# Designing a nanobody against a Ruminococcus heavy metal-binding protein

A methionine lies in a surface loop of the target, directly before a pair of cysteines in the pattern typical of heavy metal-binding domains. The target is a heavy metal-binding family protein from Ruminococcus, possibly a single domain of it, and the binder is a nanobody of 118 residues.

Target sequence: MVKMTLGVEGMMCPHCEAHVNEDISKAFKVESVVSDHDANTTVVVAEAAISEGELKKVIDEAGYKLVSYACENA

Starting nanobody: QVQLQESGGGLVQPGGSLRLSCIASGRTLSIAPMGWFRQVPGKERTFVSGINWVTDRTYYVNSVKGRFTISRDRAKNTVYLQMNSLKPEDTAVYYCAAFDRRDAKSYWGQGTQVTVSS

This is the structural model for those sequences.
Amino acid sequence: MVKMTLGVEGMMCPHCEAHVNEDISKAFKVESVVSDHDANTTVVVAEAAISEGELKKVIDEAGYKLVSYACENA
Amino acid sequence: QVQLQESGGGLVQPGGSLRLSCIASGRTLSIAPMGWFRQVPGKERTFVSGINWVTDRTYYVNSVKGRFTISRDRAKNTVYLQMNSLKPEDTAVYYCAAFDRRDAKSYWGQGTQVTVSS
Repeated sequence: MVKMTLGVEGMMCPHCEAHVNEDISKAFKVESVVSDHDANTTVVVAEAAISEGELKKVIDEAGYKLVSYACENA
Repeated sequence: QVQLQESGGGLVQPGGSLRLSCIASGRTLSIAPMGWFRQVPGKERTFVSGINWVTDRTYYVNSVKGRFTISRDRAKNTVYLQMNSLKPEDTAVYYCAAFDRRDAKSYWGQGTQVTVSS
């Protein structure tokens, strides 16, 4: 498993969290997606790494901003 | 830098209506999430309604669904909150908030008082 921790700016409420979770889950095969608008984070766990560029495209199309990316084996 | 200016608050009887406006202005805007929060003294500010300018998604907290309608005028960088069937529990200071994707920052207005009382 791979854990990707994203810094995401622009999530202002739980609906924004759900929006990000939904769009990532639709675009990629993931084990989990958890967004936290207070911490400005989205944590994605998947069998294979998803590149920063691929995630940035999804985040941008949702109207938010990807500001950091970290990937580690889980 | 983004400036948000609210208007339209006031005193109204239960069952009445108000329309709030929030105009976003500033140098080169790329607003995406924009909407309304409200705060009662001594409590945390809570989400009321929002719109995502990129996706056109609209959101409402359950307690206002069917009574409040959020809309926008893209040419004026303005969002509106039409508040119908107002109840005393809707009494609060209403804040406009917006996220500008260009500088990746969230902005807040000064607030407008809405009072629903007999």

Numbering is sequential along each chain and follows no antibody scheme. The methionine is the target's Met12, in a loop with Gly10 and Cys13. Nearby on the target are a helix bearing His15, His19, Glu22 and Asp23, and a stretch where Ala62 ends another helix and Gly63 and Tyr64 lead into a strand at Lys65.

Every structure here, and every verdict on whether binding rises, falls or holds, comes from computation and not from measurement. Each variant is compared with the template, the best design up to that point, which is initially the starting nanobody.

## 1. R57K/F99N

The binder's Arg57, in CDR2, rests against target His19 and forms salt bridges with Glu22 and Asp23. Its Phe99, in CDR3, lies across target Glu9, Gly10, Tyr64 and Lys65. If R57K/F99N were made, binding would probably be severely compromised, so the template stands.

The variant cannot be placed on the target with confidence. Lysine keeps the charge but lacks arginine's flat guanidinium group, and asparagine offers little of a ring's nonpolar surface. Either loss could be responsible.

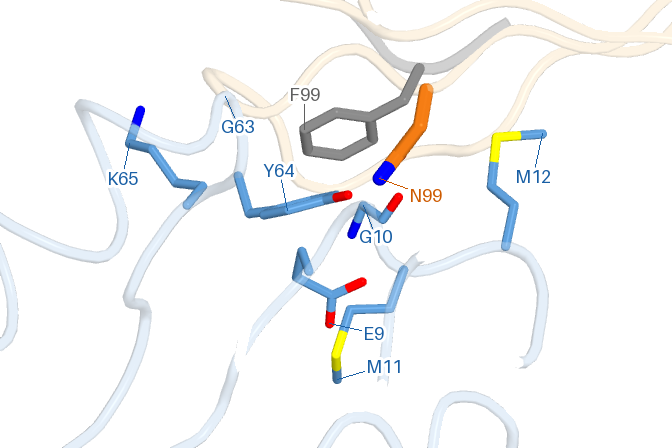
F99N, with the variant laid onto the earlier design's pose, shows the old side chain in gray, the new in orange and target residues, including Glu9, Gly10, Tyr64 and Lys65, in blue. These views use one predicted model apiece and draw its polar contacts as dashes; the text counts only contacts that most of the models share.

## 2. N52G/S106H

The binder's Asn52, in CDR2, hydrogen-bonds to the backbone of target Ala62, while its Ser106, in CDR3, grazes target Met12. The N52G/S106H variant's affinity is estimated to be far lower than the template's, and neither replacement is kept.

No reliable binding arrangement emerges. Glycine has no side chain to make the hydrogen bond, and histidine adds bulk near the target's Met12, but the two effects cannot be separated here.

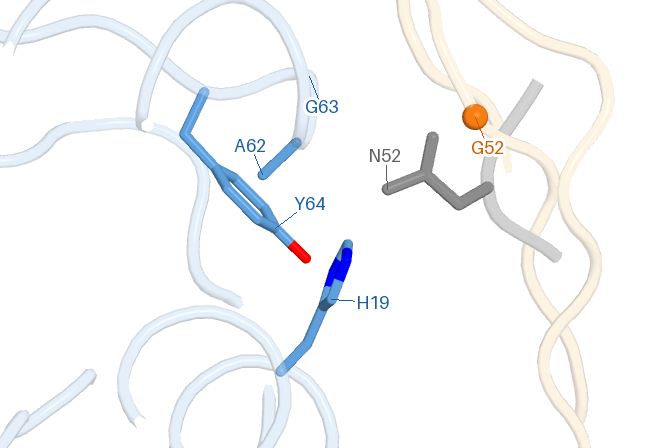
N52G is shown beside target His19, Ala62, Gly63 and Tyr64.

## 3. N52L

This replacement acts alone on the binder's Asn52, the partner of the target's Ala62 backbone. Given N52L, the variant is expected to fall short of the template in binding, and it is set aside.

Its position on the target is uncertain. Leucine is close to asparagine in size but cannot hydrogen-bond through its side chain, which suggests that the polar amide matters.

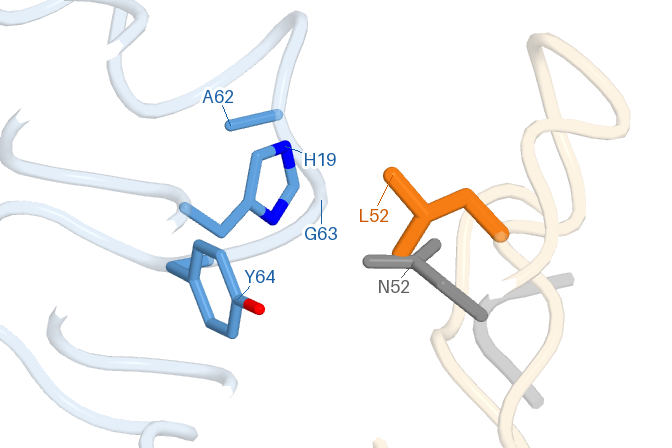
N52L is shown with target His19, Ala62, Gly63 and Tyr64.

## 4. I31L/P33H

In the binder's CDR1, Ile31 has no lasting contact with the target, and Pro33 sits against target Tyr64. Consider I31L/P33H, which tends to worsen predicted binding and so leaves the template unchanged.

The modelled complex is too uncertain to read contacts from. Histidine is larger and more polar than proline and may fit poorly, although leucine could also disturb the loop.

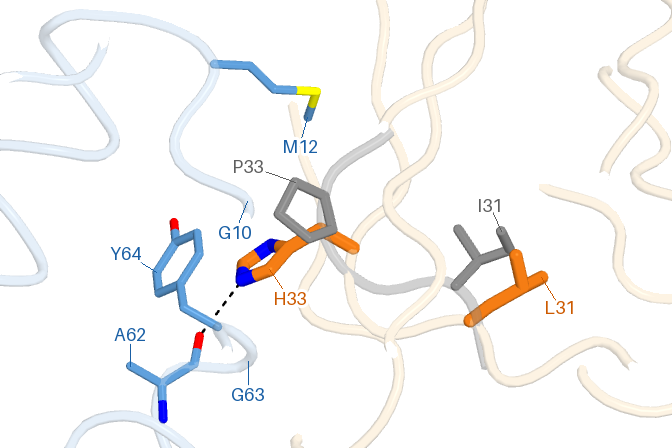
P33H and I31L are shown near target Gly10, Met12, Gly63 and Tyr64.

## 5. R57T/F99D

Here R57T/F99D is examined, at the binder arginine that pairs with target Glu22 and Asp23 and the phenylalanine that spans target Glu9, Gly10, Tyr64 and Lys65. Predicted binding is greatly diminished, and the variant is dropped.

Again there is no dependable model of the complex. Threonine cannot form salt bridges, and aspartate would bring a negative charge near the target's Glu9. As in variant 1, the loss cannot be assigned to one position.

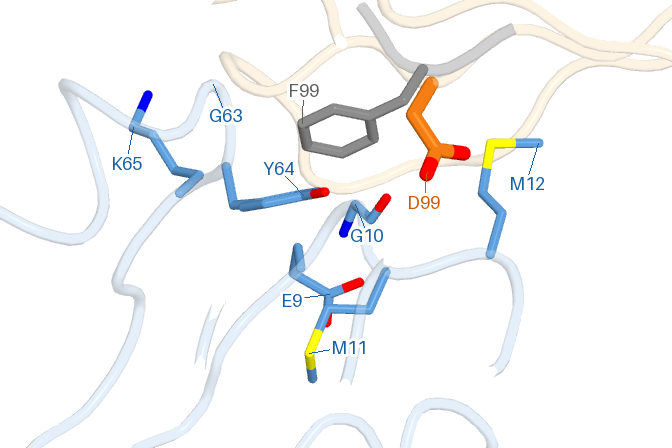
F99D, with the variant laid onto the earlier design's pose, is shown among target Glu9, Gly10, Tyr64 and Lys65.

## 6. A98F

The binder's Ala98, in CDR3, makes only glancing contact with target Met12. As a variant of the template, A98F is predicted to be a weaker binder, so alanine stays.

The variant finds no well-defined placement. Aromatic rings often pair well with methionine, but this position may lack room for one.

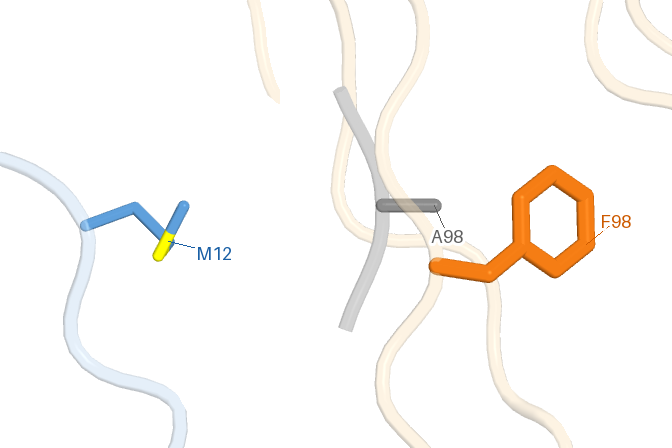
A98F is shown next to target Met12.

## 7. P33N

The binder's Pro33 leans on target Tyr64. If P33N were made, binding would probably be about the same, and the template keeps its proline.

Asn33 gives up the tyrosine contact and hydrogen-bonds to the backbone of target Gly10. In this template, the polar gain may roughly offset the lost packing.

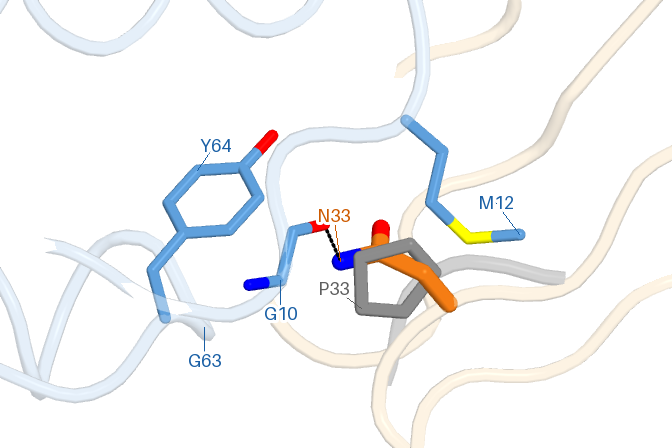
P33N is shown with target Gly10, Met12, Gly63 and Tyr64.

## 8. T58I

The binder's Thr58, in CDR2, makes no consistent contact with the target. The T58I variant's affinity is estimated to be higher than the template's, and it becomes the new template.

Ile58 also stays clear of the target, so contacts do not explain the gain. It might act by steadying its binder neighbours Arg57 and Tyr59, which do reach the target.

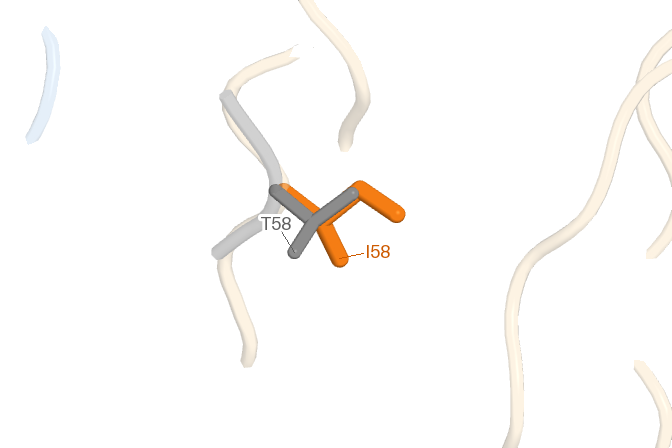
T58I is shown, with no target residue close enough to be drawn.

## 9. A32G/S106T

The binder's Ala32, in CDR1, presses against target Gly63, and its Ser106 brushes target Met12. Given A32G/S106T, the variant is expected to surpass the template by a wide margin, and both replacements are carried forward.

Gly32 and Thr106 touch those same target residues only lightly, but contacts shift elsewhere. Binder Pro33 now meets target Met12, and binder Tyr59 meets target Cys13 and Cys16. Binder Phe47 leaves target His15, binder Thr55 leaves target His19, and binder Arg57 loses its salt bridge to target Glu22. The nanobody seems to settle differently, though this variant cannot show which replacement is responsible.

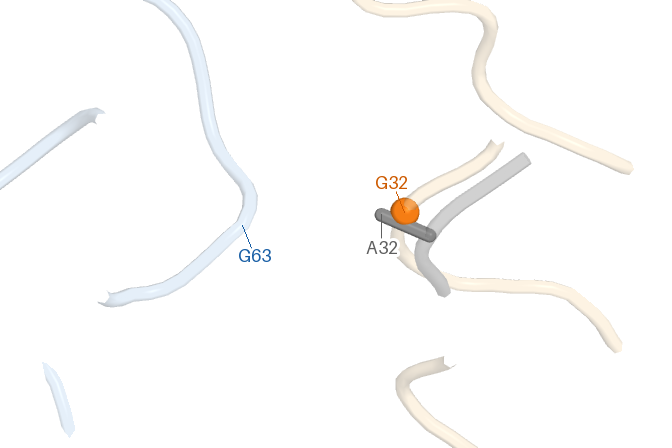
A32G is shown beside target Gly63.

## 10. N52Y

In the current template, binder Asn52 still bonds to the backbone of target Ala62. Consider N52Y, which tends to worsen predicted binding sharply and is not adopted.

Tyr52 lies against target His19, and the backbone hydrogen bond is gone. Binder Val54, Thr55 and Tyr59 lose touch with target Gly63, Ala62 and Cys13, respectively. Binder Phe47 regains target His15, and binder Arg57 and Arg101 form salt bridges to target Glu22 and Asp60, apparently without making up the loss. Like glycine and leucine, tyrosine lacks the amide that seems to anchor CDR2, and its bulk may also displace the loop.

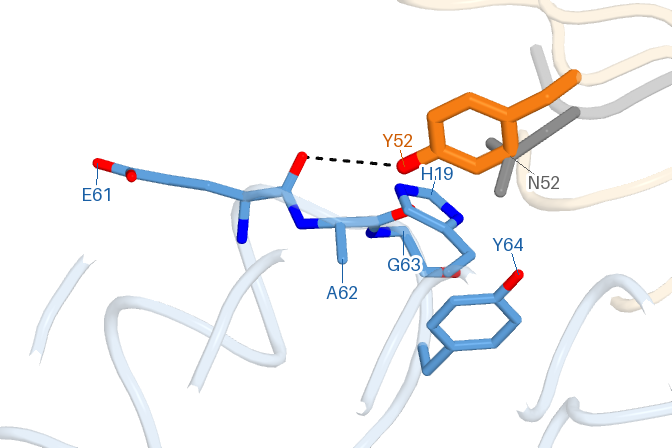
N52Y is shown among target His19, Glu61, Ala62, Gly63 and Tyr64.

## 11. R101S

Here R101S is examined, at a binder CDR3 arginine that lies against target Gly63. Predicted binding is diminished by it, and the arginine is retained.

Ser101 only skims target Gly63, Tyr64 and Lys65. A long side chain can cover the backbone exposed at a glycine, and serine is probably too short to do so.

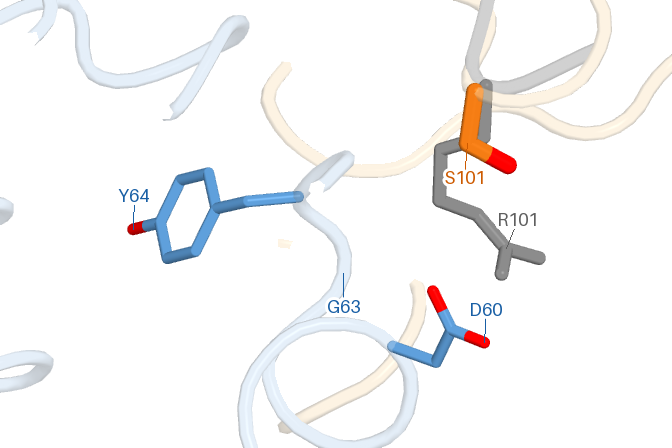
R101S is shown near target Asp60, Gly63 and Tyr64.

## 12. P33K

The binder's Pro33 now contacts both Met12 and Tyr64 of the target. As a variant of the template, P33K is predicted to be a much weaker binder, and it is discarded.

Lys33 keeps both contacts and reaches target Cys16 as well. Touching more residues need not help: a charged, flexible chain is probably costly to bury among sulfur-containing and aromatic groups.

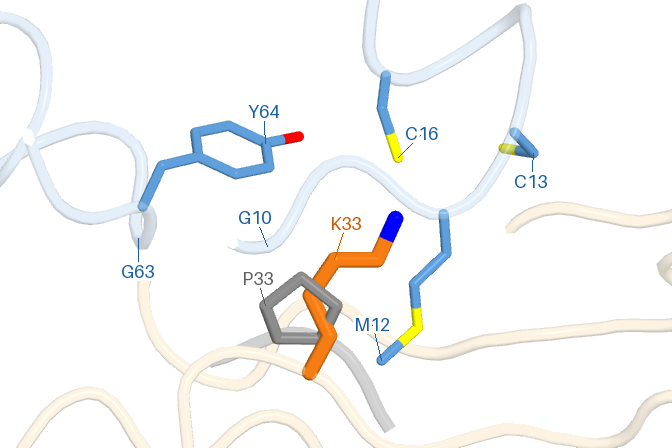
P33K is shown among target Met12, Cys13, Cys16 and Tyr64.

## 13. D56G

The binder's Asp56, in CDR2, has no persistent contact with the target. If D56G were made, binding would probably be improved, and this variant takes over as the template.

Gly56 makes no steady contact either. However, binder Thr55 returns to target His19, binder Arg57 regains its salt bridge to target Glu22, and binder Arg101 recovers a backbone hydrogen bond to target Lys65. Binder Tyr59 loses target Cys13 and Cys16, along with a hydrogen bond to His19. Glycine may ease the CDR2 turn, or removing a negative charge may help the loop approach an acidic helix.

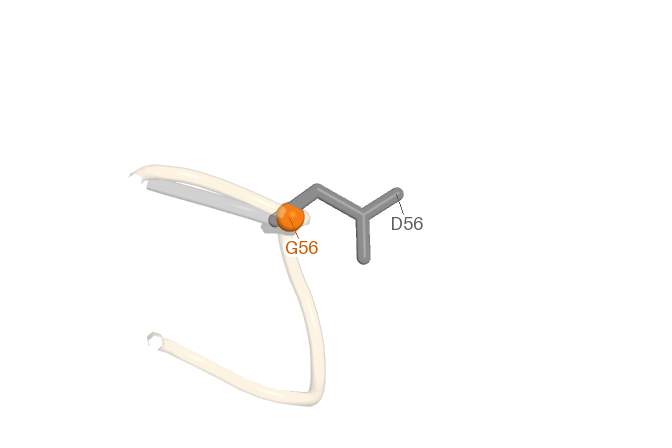
D56G is shown, with no target residue near enough to appear.

## 14. P33N

This replacement returns in a template where binder Pro33 touches target Met12 as well as Tyr64. The P33N variant's affinity is estimated to be lower than the template's, so proline remains.

Asn33 again bonds to the backbone of target Gly10, and it keeps Met12 while losing Tyr64. Binder Tyr59 recovers target Cys13, Cys16 and His19, but binder Thr55 loses target His19 and binder Arg57 loses target Glu22. The exchange that looked even in variant 7 may cost more now that proline fits more fully. A replacement's effect can depend on its background.

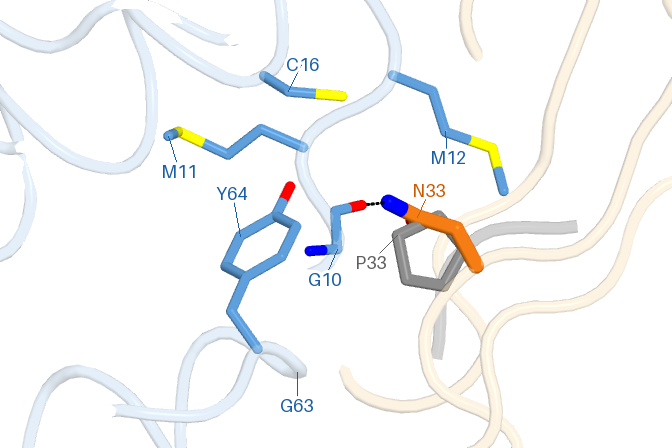
P33N is shown with target Gly10, Met12, Cys16 and Tyr64.

## 15. G32A

The binder's Gly32 makes slight contact with target Gly63, and this replacement restores the original alanine. Given G32A, the variant is expected to fall far short of the template in binding, so glycine is kept.

Ala32 presses on target Gly63 once more. Its methyl group may hold the two backbones apart, or restrict the shape of CDR1. Because binder Thr106 is unchanged, this variant isolates position 32 and suggests that glycine contributed much of the gain in variant 9.

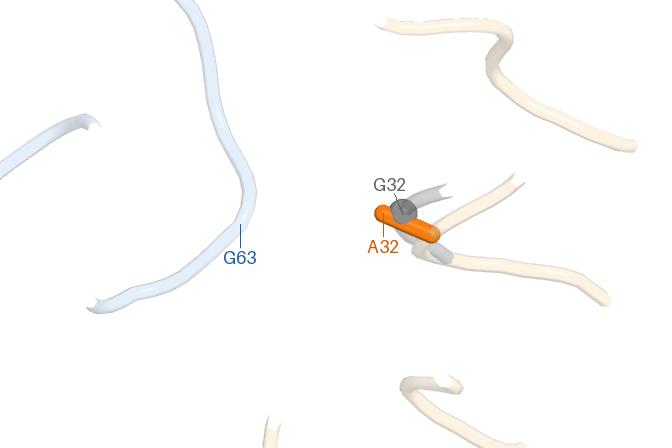
G32A is shown next to target Gly63.

## 16. T55H

The binder's Thr55, in CDR2, nestles against target His19 and Ala62. Consider T55H, which tends to worsen predicted binding and is not carried forward.

His55 touches the same target residues, but binder Arg101 loses its backbone hydrogen bond to target Lys65. The larger ring may shift the nanobody enough to disturb that bond in another loop.

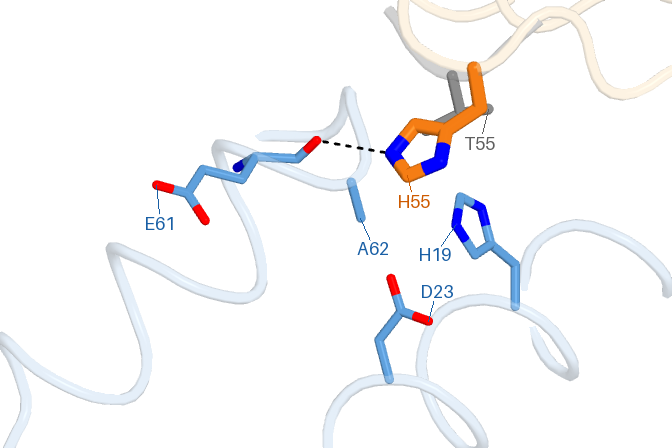
T55H is shown among target His19, Asp23, Glu61 and Ala62.

## What the target wants from a binder

The best design overall is variant 13, which carries A32G/D56G/T58I/S106T. It is predicted to bind far better than the starting nanobody, and its interface is modelled with confidence.

Final nanobody: QVQLQESGGGLVQPGGSLRLSCIASGRTLSIGPMGWFRQVPGKERTFVSGINWVTGRIYYVNSVKGRFTISRDRAKNTVYLQMNSLKPEDTAVYYCAAFDRRDAKTYWGQGTQVTVSS

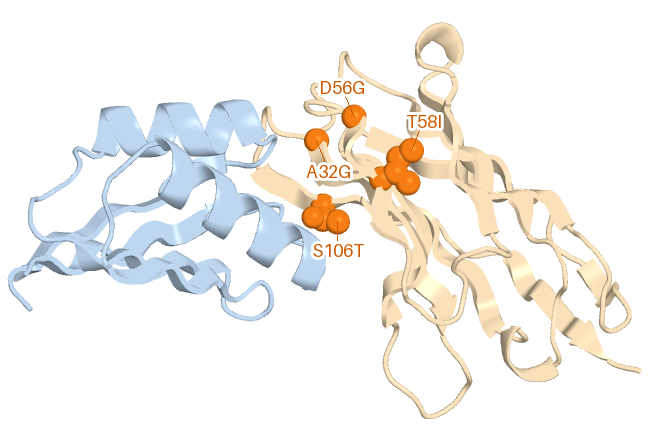
The whole final complex is shown with the target in pale blue, the binder in pale orange and the side chains that differ from the start as orange spheres.

The predictions favor compact, uncharged cover for the target's Met12, supplied by binder Pro33, Phe37 and Thr106, although the threonine was never tested alone. Binder Phe47 lies against target Cys13 and His15, and binder Tyr59 also meets His15. Around the target's Ala62 and Gly63, the predictions favor a close fit: glycine at binder position 32, asparagine at 52 for the backbone hydrogen bond, threonine at 55 and a long arginine at 101, with Val54 alongside.

The target's Glu22 and Asp23 pair with binder Arg57, while its Glu9, Gly10, Tyr64 and Lys65 hold the ring of binder Phe99, with binder Ala104 also touching Glu9 and Lys65. Positions 57 and 99 were only changed together, so the cautious choice is to keep both. Just outside the contact surface, the predictions favor binder Gly56 and Ile58.

On the binder, they argue against alanine at position 32, lysine or (in the final background) asparagine at 33, loss of the amide at 52, bulky rings at 55 or 98, and a short side chain at 101.